The starting design is an antibody Fv set against a four helix bundle protein from Bdellovibrionota, which it meets mainly through heavy-chain loops CDR-H2 and CDR-H3 and light-chain loop CDR-L3.

Target: MKSTKVYSDCYQAAIQIFHRTKSFPKALRPTLGRKIEEASLNCLLSVRKAGVTKASVRLRHLYSASESLDEIRTLIQFSRDMQALNVAGFSEITTLTKEIGKEIGGFIRFERKNAHPES

Starting design: VH: QVQLQESGPGLVKPSETLSVTCTVSGGSIISQFNDWGWIRQPPGKGLEWIGSIYYNGKTEYNPSLKSRVTISVDTSKNQFSLKLSSVTAADTAVYYCARFDVVFDSDSDVLVDDGFAHWGQGTLVTVSS VL: DIQMTQSPSTLSASVGDSVTITCRASQSIGSNLAWYQQKPGKAPKLLIYKASNLQSGVPSRFSGSGSGTEFTLTISSLQPDDFATYYCQQYYGDSDTFGQGTKLEIK

Structure prediction before any mutation:
Amino acid sequence: MKSTKVYSDCYQAAIQIFHRTKSFPKALRPTLGRKIEEASLNCLLSVRKAGVTKASVRLRHLYSASESLDEIRTLIQFSRDMQALNVAGFSEITTLTKEIGKEIGGFIRFERKNAHPES
Amino acid sequence: QVQLQESGPGLVKPSETLSVTCTVSGGSIISQFNDWGWIRQPPGKGLEWIGSIYYNGKTEYNPSLKSRVTISVDTSKNQFSLKLSSVTAADTAVYYCARFDVVFDSDSDVLVDDGFAHWGQGTLVTVSS
Amino acid sequence: DIQMTQSPSTLSASVGDSVTITCRASQSIGSNLAWYQQKPGKAPKLLIYKASNLQSGVPSRFSGSGSGTEFTLTISSLQPDDFATYYCQQYYGDSDTFGQGTKLEIK
Repeated sequence: MKSTKVYSDCYQAAIQIFHRTKSFPKALRPTLGRKIEEASLNCLLSVRKAGVTKASVRLRHLYSASESLDEIRTLIQFSRDMQALNVAGFSEITTLTKEIGKEIGGFIRFERKNAHPES
Repeated sequence: QVQLQESGPGLVKPSETLSVTCTVSGGSIISQFNDWGWIRQPPGKGLEWIGSIYYNGKTEYNPSLKSRVTISVDTSKNQFSLKLSSVTAADTAVYYCARFDVVFDSDSDVLVDDGFAHWGQGTLVTVSS
Repeated sequence: DIQMTQSPSTLSASVGDSVTITCRASQSIGSNLAWYQQKPGKAPKLLIYKASNLQSGVPSRFSGSGSGTEFTLTISSLQPDDFATYYCQQYYGDSDTFGQGTKLEIK
């Protein structure tokens, strides 16, 4: 999973998020902006780890990526409601997170079917 | 519209705490979109930002002063205040309070930082040894 | 911490001239820069916000440009009223750093 679509999509989402948080009001950047940025990096890094680790640990990293993605979705909606993110930015990031969600979900289902019974 | 006025002690002894209060009229300091700052200017010198309290309650301080600075709000009096501890002659300055405007811009569909658009007239505080 | 360096420190010019004051940030601040005018004994007055947006009530002979690390304030057709000290200020980082000021003296 070294050069996968899910990694590329997470990378693009992180870039878009960092681009948009630069334009947040000053008071929101170190709070809301930082939290979204951190969640986007955590998602990206978890997907990276899933791609380079053994199957027995891979599912843990995929769940971590899914958790970070849910955080991104929540904070992006909140950013829109706070008027820190415009409609174009909200739509662009939401499109990416929807694709990432499908991809992570698919990999989780695949890994569950192929997981070894040994803990 | 909104008006800011500083009131301060005029004179403070070295090692004591400098305290300045900004009284806001024509608007509420409880505002989701406006930030409140303290800026000082030593006689004949430039402007130095001391710190701000943001509309979400978070404070930020100039790193060179941060160990000595506290900014607080008294909503019942519509005031925000600066305390600077352990003062020396280097803290002699005109102290300004100012509002940093954050406004919704319908063209860009987001809140925009518009800078320190409203200032008090300033109050001189002298630290005399 | 983001450092703001203005140049020149002092500028002499005649009425009718065009002058440019420069401000350099130690790292990229996007367009998060304001310009202020200050006359002796008075509070600063906001001229420009977001690098290039003219504040309401400011004459159109004032203009700002730049993004990233390099910014300019231009005053075309200088008037006697423009004798003042000018400050830039970044508001991108955790601090609101001012430049050291440029004193504009009219000959």

Residues are numbered sequentially along each chain. CDR-H2 rests on target Lys26 and Ala27, CDR-L3 meets target Lys22, Lys26 and Arg29, and CDR-H3 stretches from target Pro25 and Arg29 to a second patch around Gln83. Every complex here is a model, and every binding outcome is predicted from it, not measured. Each variant is made from and compared with the reference, the best design so far.

Heavy-chain Phe104, in CDR-H3, lies against target Gln83. What does Phe104→Lys do?

Result: Computed binding goes down. The model cannot place the variant reliably, but a flexible, charged side chain may be a poor substitute for a flat ring against glutamine.

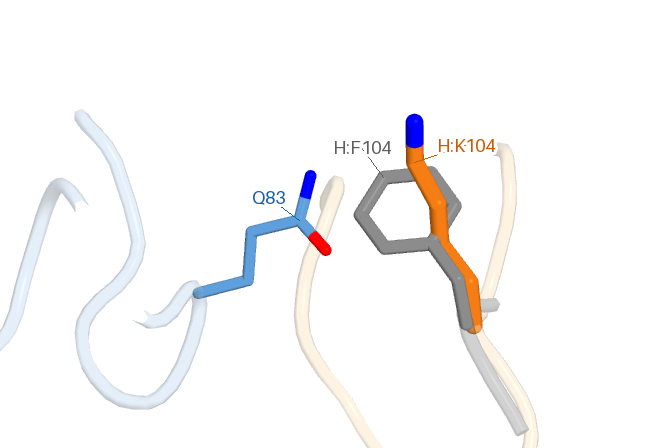
Heavy-chain Phe104→Lys beside target Gln83, with the old side chain gray, the new one orange and the target blue. Throughout, dashed lines are the polar contacts of just the one model drawn; some don't hold up in repeat predictions, and the text doesn't count them.

Light-chain Asn32, in CDR-L1, only grazes target Lys22 and Arg29. How does Asn32→Tyr fare?

Result: The variant is far less likely to bind, by the model. Its position is uncertain; perhaps the ring needs more room than this edge offers.

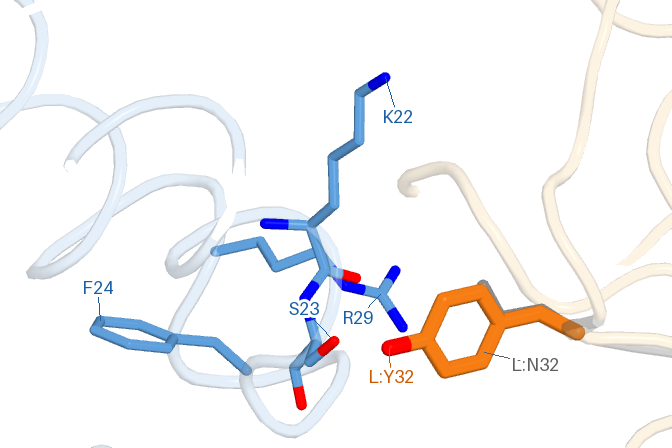
Light-chain Asn32→Tyr, laid onto the earlier pose, with target Lys22, Ser23, Phe24 and Arg29.

What about heavy-chain Phe104→Tyr/Asp113→Ser with light-chain Tyr92→Arg? Phe104 touches target Gln83. Asp113 contacts target Pro25, hydrogen-bonds to the Lys26 backbone and forms a salt bridge with Arg29. Light-chain Tyr92 leans on target Lys22 and Arg29, its backbone bonding to the latter.

Result: This is a poorer predicted binder, with no dependable pose. Removing an acid and adding a base near target Arg29 is plausibly unfavorable, though no mutation is isolated.

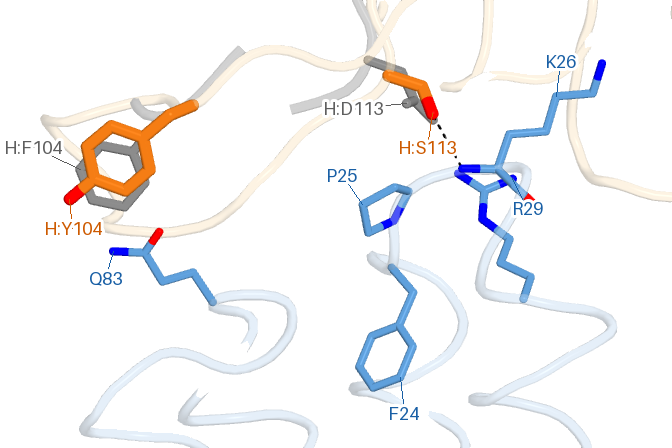
Heavy-chain Phe104→Tyr/Asp113→Ser with target Phe24, Pro25, Lys26, Arg29 and Gln83.

Heavy-chain Leu111, in CDR-H3, nestles against target Pro25 and Gln83 and pairs backbones with Gln83. What follows from Leu111→Gly?

Result: Computed binding falls sharply, and the pose is unresolved. Glycine can still make backbone hydrogen bonds, so the likely costs are lost packing and a floppier loop.

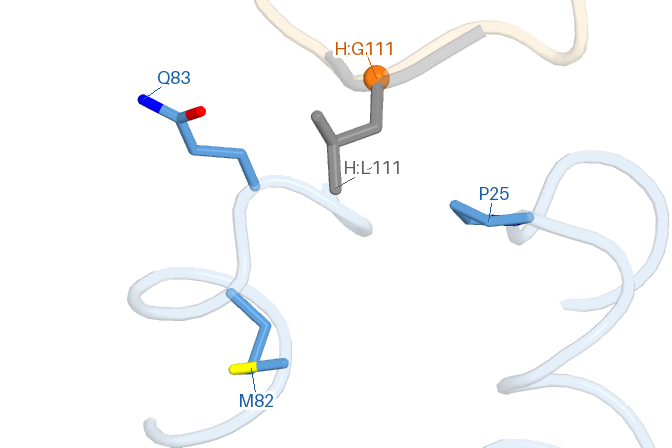
Heavy-chain Leu111→Gly with target Pro25, Met82 and Gln83.

Heavy-chain Tyr55, in CDR-H2, covers target Ala27. What happens with Tyr55→Arg?

Result: The model finds binding less likely and settles on no clear arrangement. Alanine's methyl group probably offers little to a charged side chain.

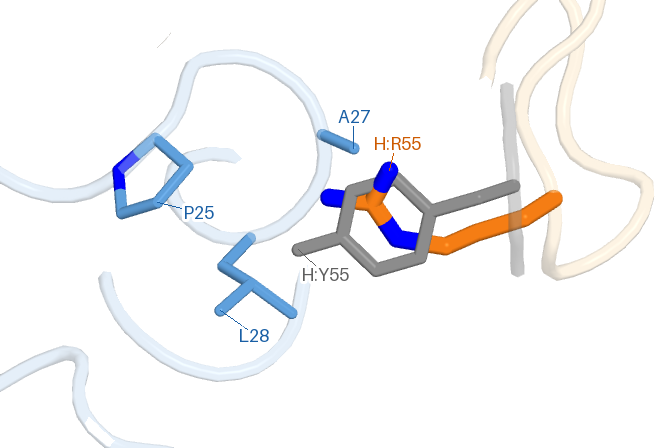
Heavy-chain Tyr55→Arg with target Pro25, Ala27 and Leu28.

How do heavy-chain Tyr55→Val/Lys58→Ile and light-chain Tyr92→Trp do together? Tyr55 meets target Ala27, Lys58 skims target Pro30, and Tyr92 lies along target Lys22 and Arg29.

Result: Computed binding drops. Without a trustworthy pose, the contacts cannot say why.

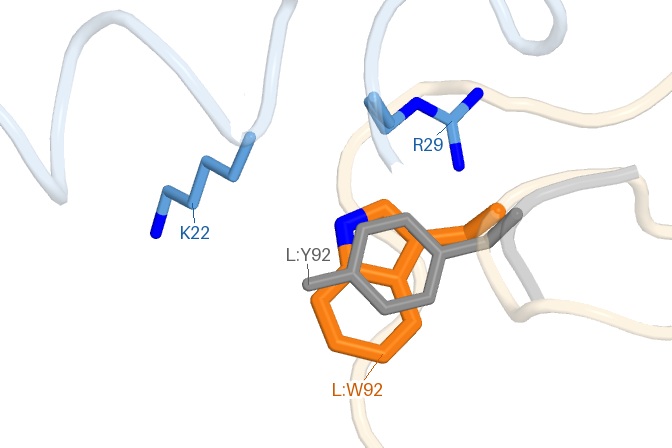
Light-chain Tyr92→Trp with target Lys22 and Arg29.

What would you expect from heavy-chain Gln32→Phe/Tyr54→Trp/Leu111→Phe? Gln32, in CDR-H1, hardly reaches target Met82, Tyr54 rests on target Lys26 and Ala27, and Leu111 touches target Pro25 and Gln83.

Result: The variant is a far better predicted binder and becomes the reference. Heavy-chain Phe32 lies against target Leu28 and Met82, Trp54 meets target Lys26, and Phe111 keeps its hold on target Gln83. Heavy-chain Phe33 reaches target Pro25 and Asp109 gains hydrogen bonds to target Arg80 and Gln83, while heavy-chain Tyr55 leaves target Ala27. Covering the hydrophobic leucine and methionine may help, but the gain belongs to the whole set.

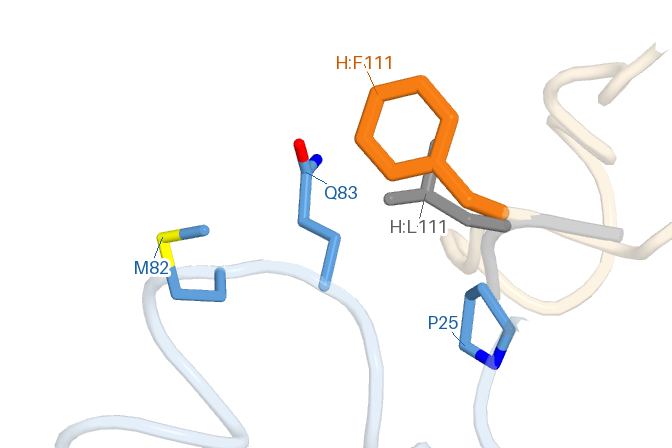
Heavy-chain Leu111→Phe with target Pro25, Met82 and Gln83.

Within CDR-H3, what does heavy-chain Phe104→Trp/Val110→Ala/Asp113→Glu bring? Phe104 contacts target Gln83, Val110 spans target Gln83, Leu85 and Asn86, and Asp113 engages target Pro25, Lys26 and Arg29.

Result: Binding becomes much less likely, by the model, and no reliable pose emerges. Each mutation keeps its chemical class but changes size, suggesting that fit matters in this loop.

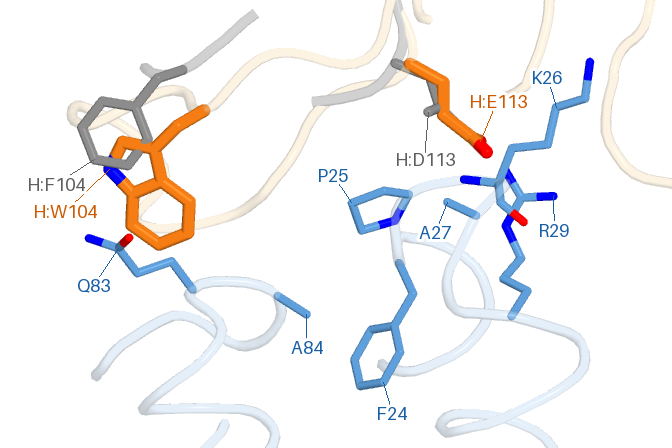
Heavy-chain Phe104→Trp/Asp113→Glu, laid onto the earlier pose, with target residues including Pro25, Lys26, Arg29 and Gln83.

What of heavy-chain Asn56→Asp with light-chain Tyr91→Glu/Tyr92→Leu? In the reference, Asn56 has no lasting target contact. Both tyrosines bond to target Arg29 through their backbones, and Tyr92 also leans on target Lys22 and Arg29.

Result: Computed binding goes up, and all three mutations are carried forward. Both backbone bonds persist, light-chain Leu92 lacks the ring's packing, and heavy-chain Asp56 finds no steady partner. The contacts do not explain the gain, though extra negative charge may suit this basic surface.

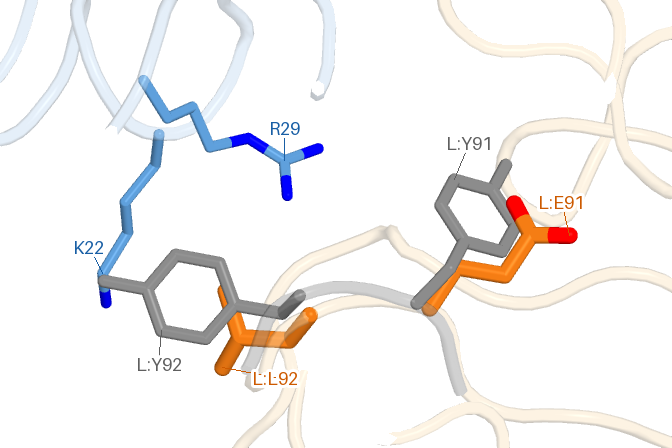
Light-chain Tyr91→Glu/Tyr92→Leu with target Lys22 and Arg29.

Heavy-chain Asp35, in CDR-H1, forms a salt bridge with target Lys26. Which way does Asp35→Tyr move things?

Result: It gives a better predicted binder, the new reference. Tyr35 hydrogen-bonds to target Lys26 and presses against Lys26 and Ala27. Heavy-chain Trp54 gains bonds to the backbones of both, and heavy-chain Phe33 meets target Met82, although light-chain Glu91 loses its bond to target Arg29. Tyrosine probably suits lysine by offering both a polar partner and a surface for its hydrocarbon stem.

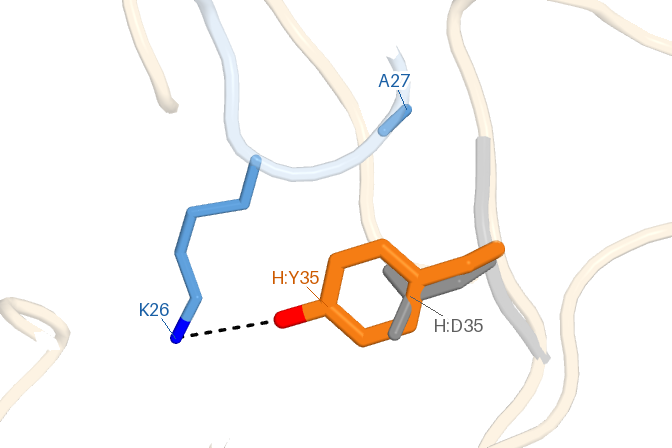
Heavy-chain Asp35→Tyr with target Lys26 and Ala27, the old binder laid onto the new pose.

How does heavy-chain Phe32→Pro/Tyr35→Ala/Val102→Ile compare? Phe32 sits on target Met82, Tyr35 on target Lys26 and Ala27, and Val102 on target Pro25.

Result: Computed binding goes far down. The pose shifts, and none of the new residues keeps steady contact. Heavy-chain Glu60 now pairs with target Lys26, while heavy-chain Phe33 leaves target Leu28 and Met82. Losing two rings may unseat CDR-H1.

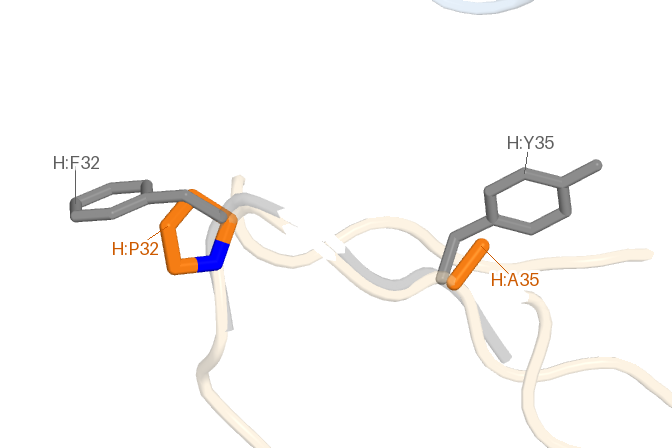
Heavy-chain Phe32→Pro/Tyr35→Ala, the old binder laid onto the new pose, with no target residue near enough to draw.

And heavy-chain Lys58→Thr/Phe104→Thr with light-chain Asp96→Gln? Lys58 touches target Pro30, Phe104 touches target Gln83, and Asp96 makes a salt bridge with target Lys26.

Result: This is a much poorer predicted binder. Thr58 still reaches target Pro30, but Thr104 loses contact and Gln96 merely rests against target Lys26. The missing ring and acid are plausible causes, even though heavy-chain Glu60 picks up a salt bridge to that lysine.

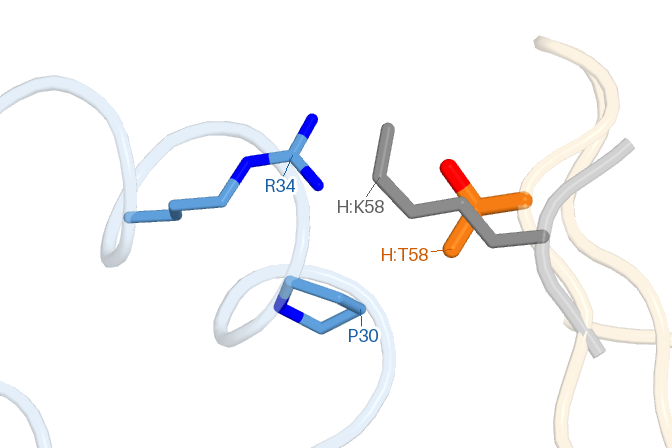
Heavy-chain Lys58→Thr with target Pro30 and Arg34.

What comes of heavy-chain Tyr35→Trp/Asp109→Ala/Phe111→Asn? Tyr35 hydrogen-bonds to target Lys26, Asp109 has a salt bridge to target Arg80 and a hydrogen bond to Gln83, and Phe111 lies against that glutamine.

Result: By the model, binding is far less likely. Trp35 keeps the packing without the hydrogen bond, Ala109 only brushes target Asn86, and Asn111 bonds to the backbones of target Met82 and Gln83 but loses the packing. The new contacts apparently cannot repay these losses.

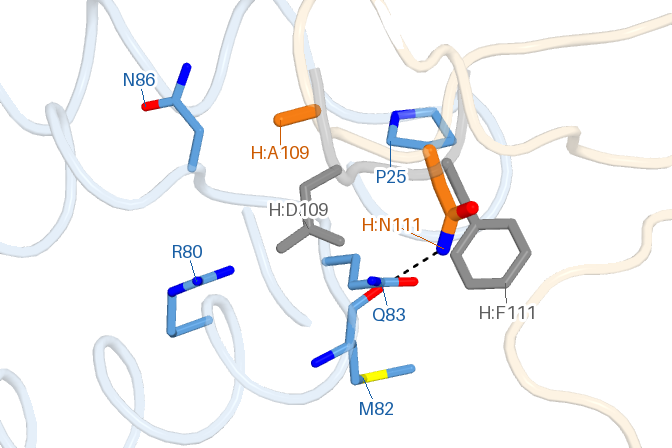
Heavy-chain Asp109→Ala/Phe111→Asn with target Pro25, Arg80, Met82, Gln83 and Asn86.

Heavy-chain Phe100, in CDR-H3, flanks target Lys26. What is the effect of Phe100→Lys?

Result: Computed binding drops steeply. The new lysine sits close to target Lys26, and heavy-chain Tyr35 loses touch with target Ala27. Repulsion between like charges, replacing aromatic packing, is the likely reason.

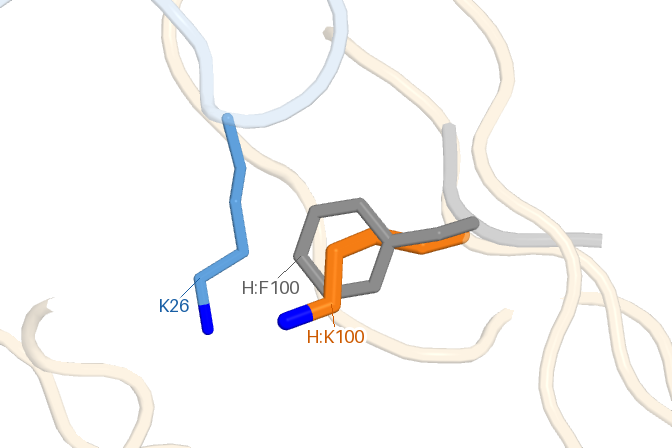
Heavy-chain Phe100→Lys with target Lys26.

Where does heavy-chain Phe111→Met with light-chain Gly93→Leu/Ser95→Thr lead? Phe111 contacts target Gln83, while Gly93 and Ser95 offer backbone hydrogen bonds to target Lys26.

Result: The variant is a poorer predicted binder. Met111 and Leu93 preserve their contacts, but Thr95 lets go, and heavy-chain Asp109 loses hydrogen bonds to target Arg80 and Gln83. Small disturbances in both loops may add up.

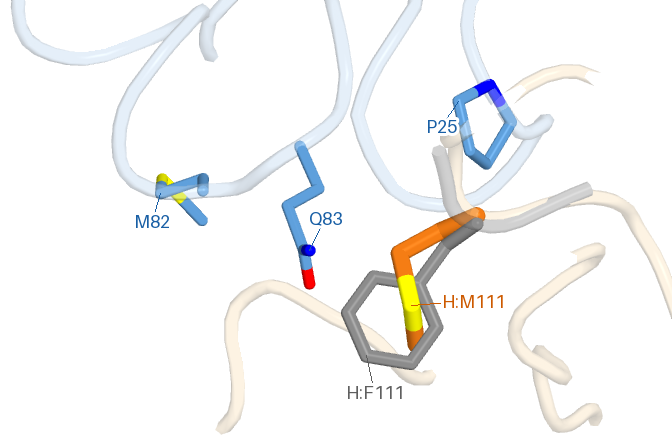
Heavy-chain Phe111→Met with target Pro25, Met82 and Gln83.

How about heavy-chain Asn34→Arg with light-chain Leu92→Ile/Asp96→Asn? Asn34 grazes target Ala27, the Leu92 backbone bonds to target Arg29, and Asp96 pairs with target Lys26.

Result: The model makes binding much less likely. Arg34 has no stable partner, Ile92 loses its bond to target Arg29, and Asn96 trades the salt bridge for a hydrogen bond. Heavy-chain Phe33, Tyr35 and Trp54 also shed contacts. A more positive binder probably suits this site less well.

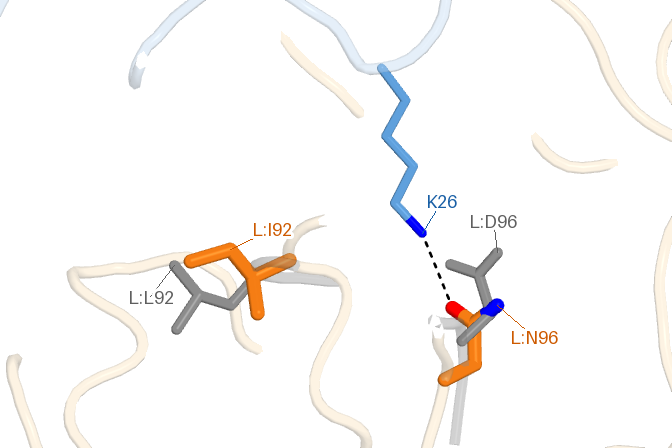
Light-chain Leu92→Ile/Asp96→Asn with target Lys26.

Heavy-chain Phe32 rests on target Met82. What does Phe32→Gly do alone?

Result: Computed binding goes down a long way. Glycine scarcely reaches target Leu28, heavy-chain Trp54 loses contacts with target Lys26 and Pro30, and light-chain Lys50 comes near the like-charged target Arg29. The ring seems both to cover hydrophobic surface and to steady its neighbors.

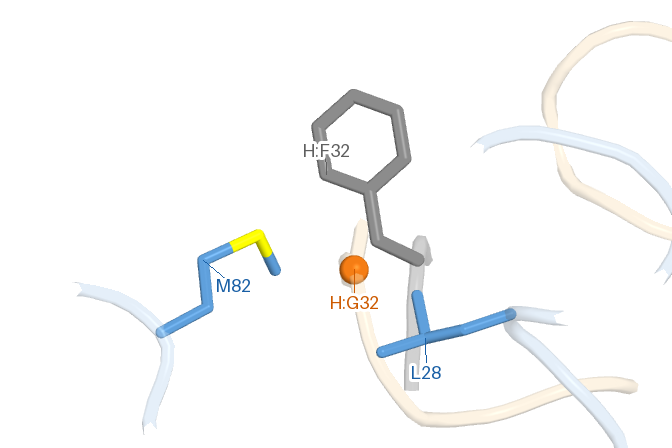
Heavy-chain Phe32→Gly with target Leu28 and Met82.

The best design overall carries heavy-chain Gln32→Phe/Asp35→Tyr/Tyr54→Trp/Asn56→Asp/Leu111→Phe and light-chain Tyr91→Glu/Tyr92→Leu. It is a far better predicted binder than the start, with a confidently modelled interface.

Final design: VH: QVQLQESGPGLVKPSETLSVTCTVSGGSIISFFNYWGWIRQPPGKGLEWIGSIWYDGKTEYNPSLKSRVTISVDTSKNQFSLKLSSVTAADTAVYYCARFDVVFDSDSDVFVDDGFAHWGQGTLVTVSS VL: DIQMTQSPSTLSASVGDSVTITCRASQSIGSNLAWYQQKPGKAPKLLIYKASNLQSGVPSRFSGSGSGTEFTLTISSLQPDDFATYYCQQELGDSDTFGQGTKLEIK

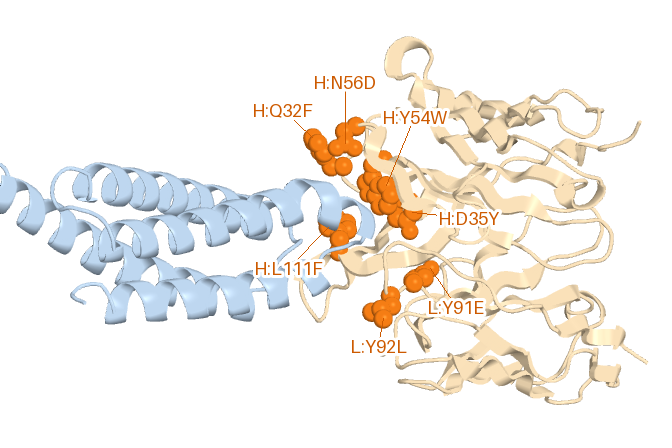
The final complex, with the target pale blue, the binder pale orange and side chains that differ from the start as orange spheres.

So what does this target want? The predictions favor surrounding target Lys26 with aromatic rings at heavy-chain 35, 54 and 100, an acid at light-chain 96, and backbone hydrogen bonds from light-chain 93 and 95. They favor heavy-chain Phe32 and Phe33 over the hydrophobic patch at target Leu28 and Met82, and heavy-chain Phe104, Val110 and Phe111 around target Gln83. Heavy-chain Asp109 and Asp113 supply acids for target Arg80 and Arg29, although these, like light-chain Asp96, are tested only alongside other mutations.

The predictions argue against positive charge in place of the rings at heavy-chain 55, 100 or 104, glycine at heavy-chain 32 or 111, and tyrosine at light-chain 32. Charge matching is only part of the answer: at heavy-chain 35, they prefer a tyrosine that both cradles and hydrogen-bonds to the target's lysine over an aspartate that forms a salt bridge with it.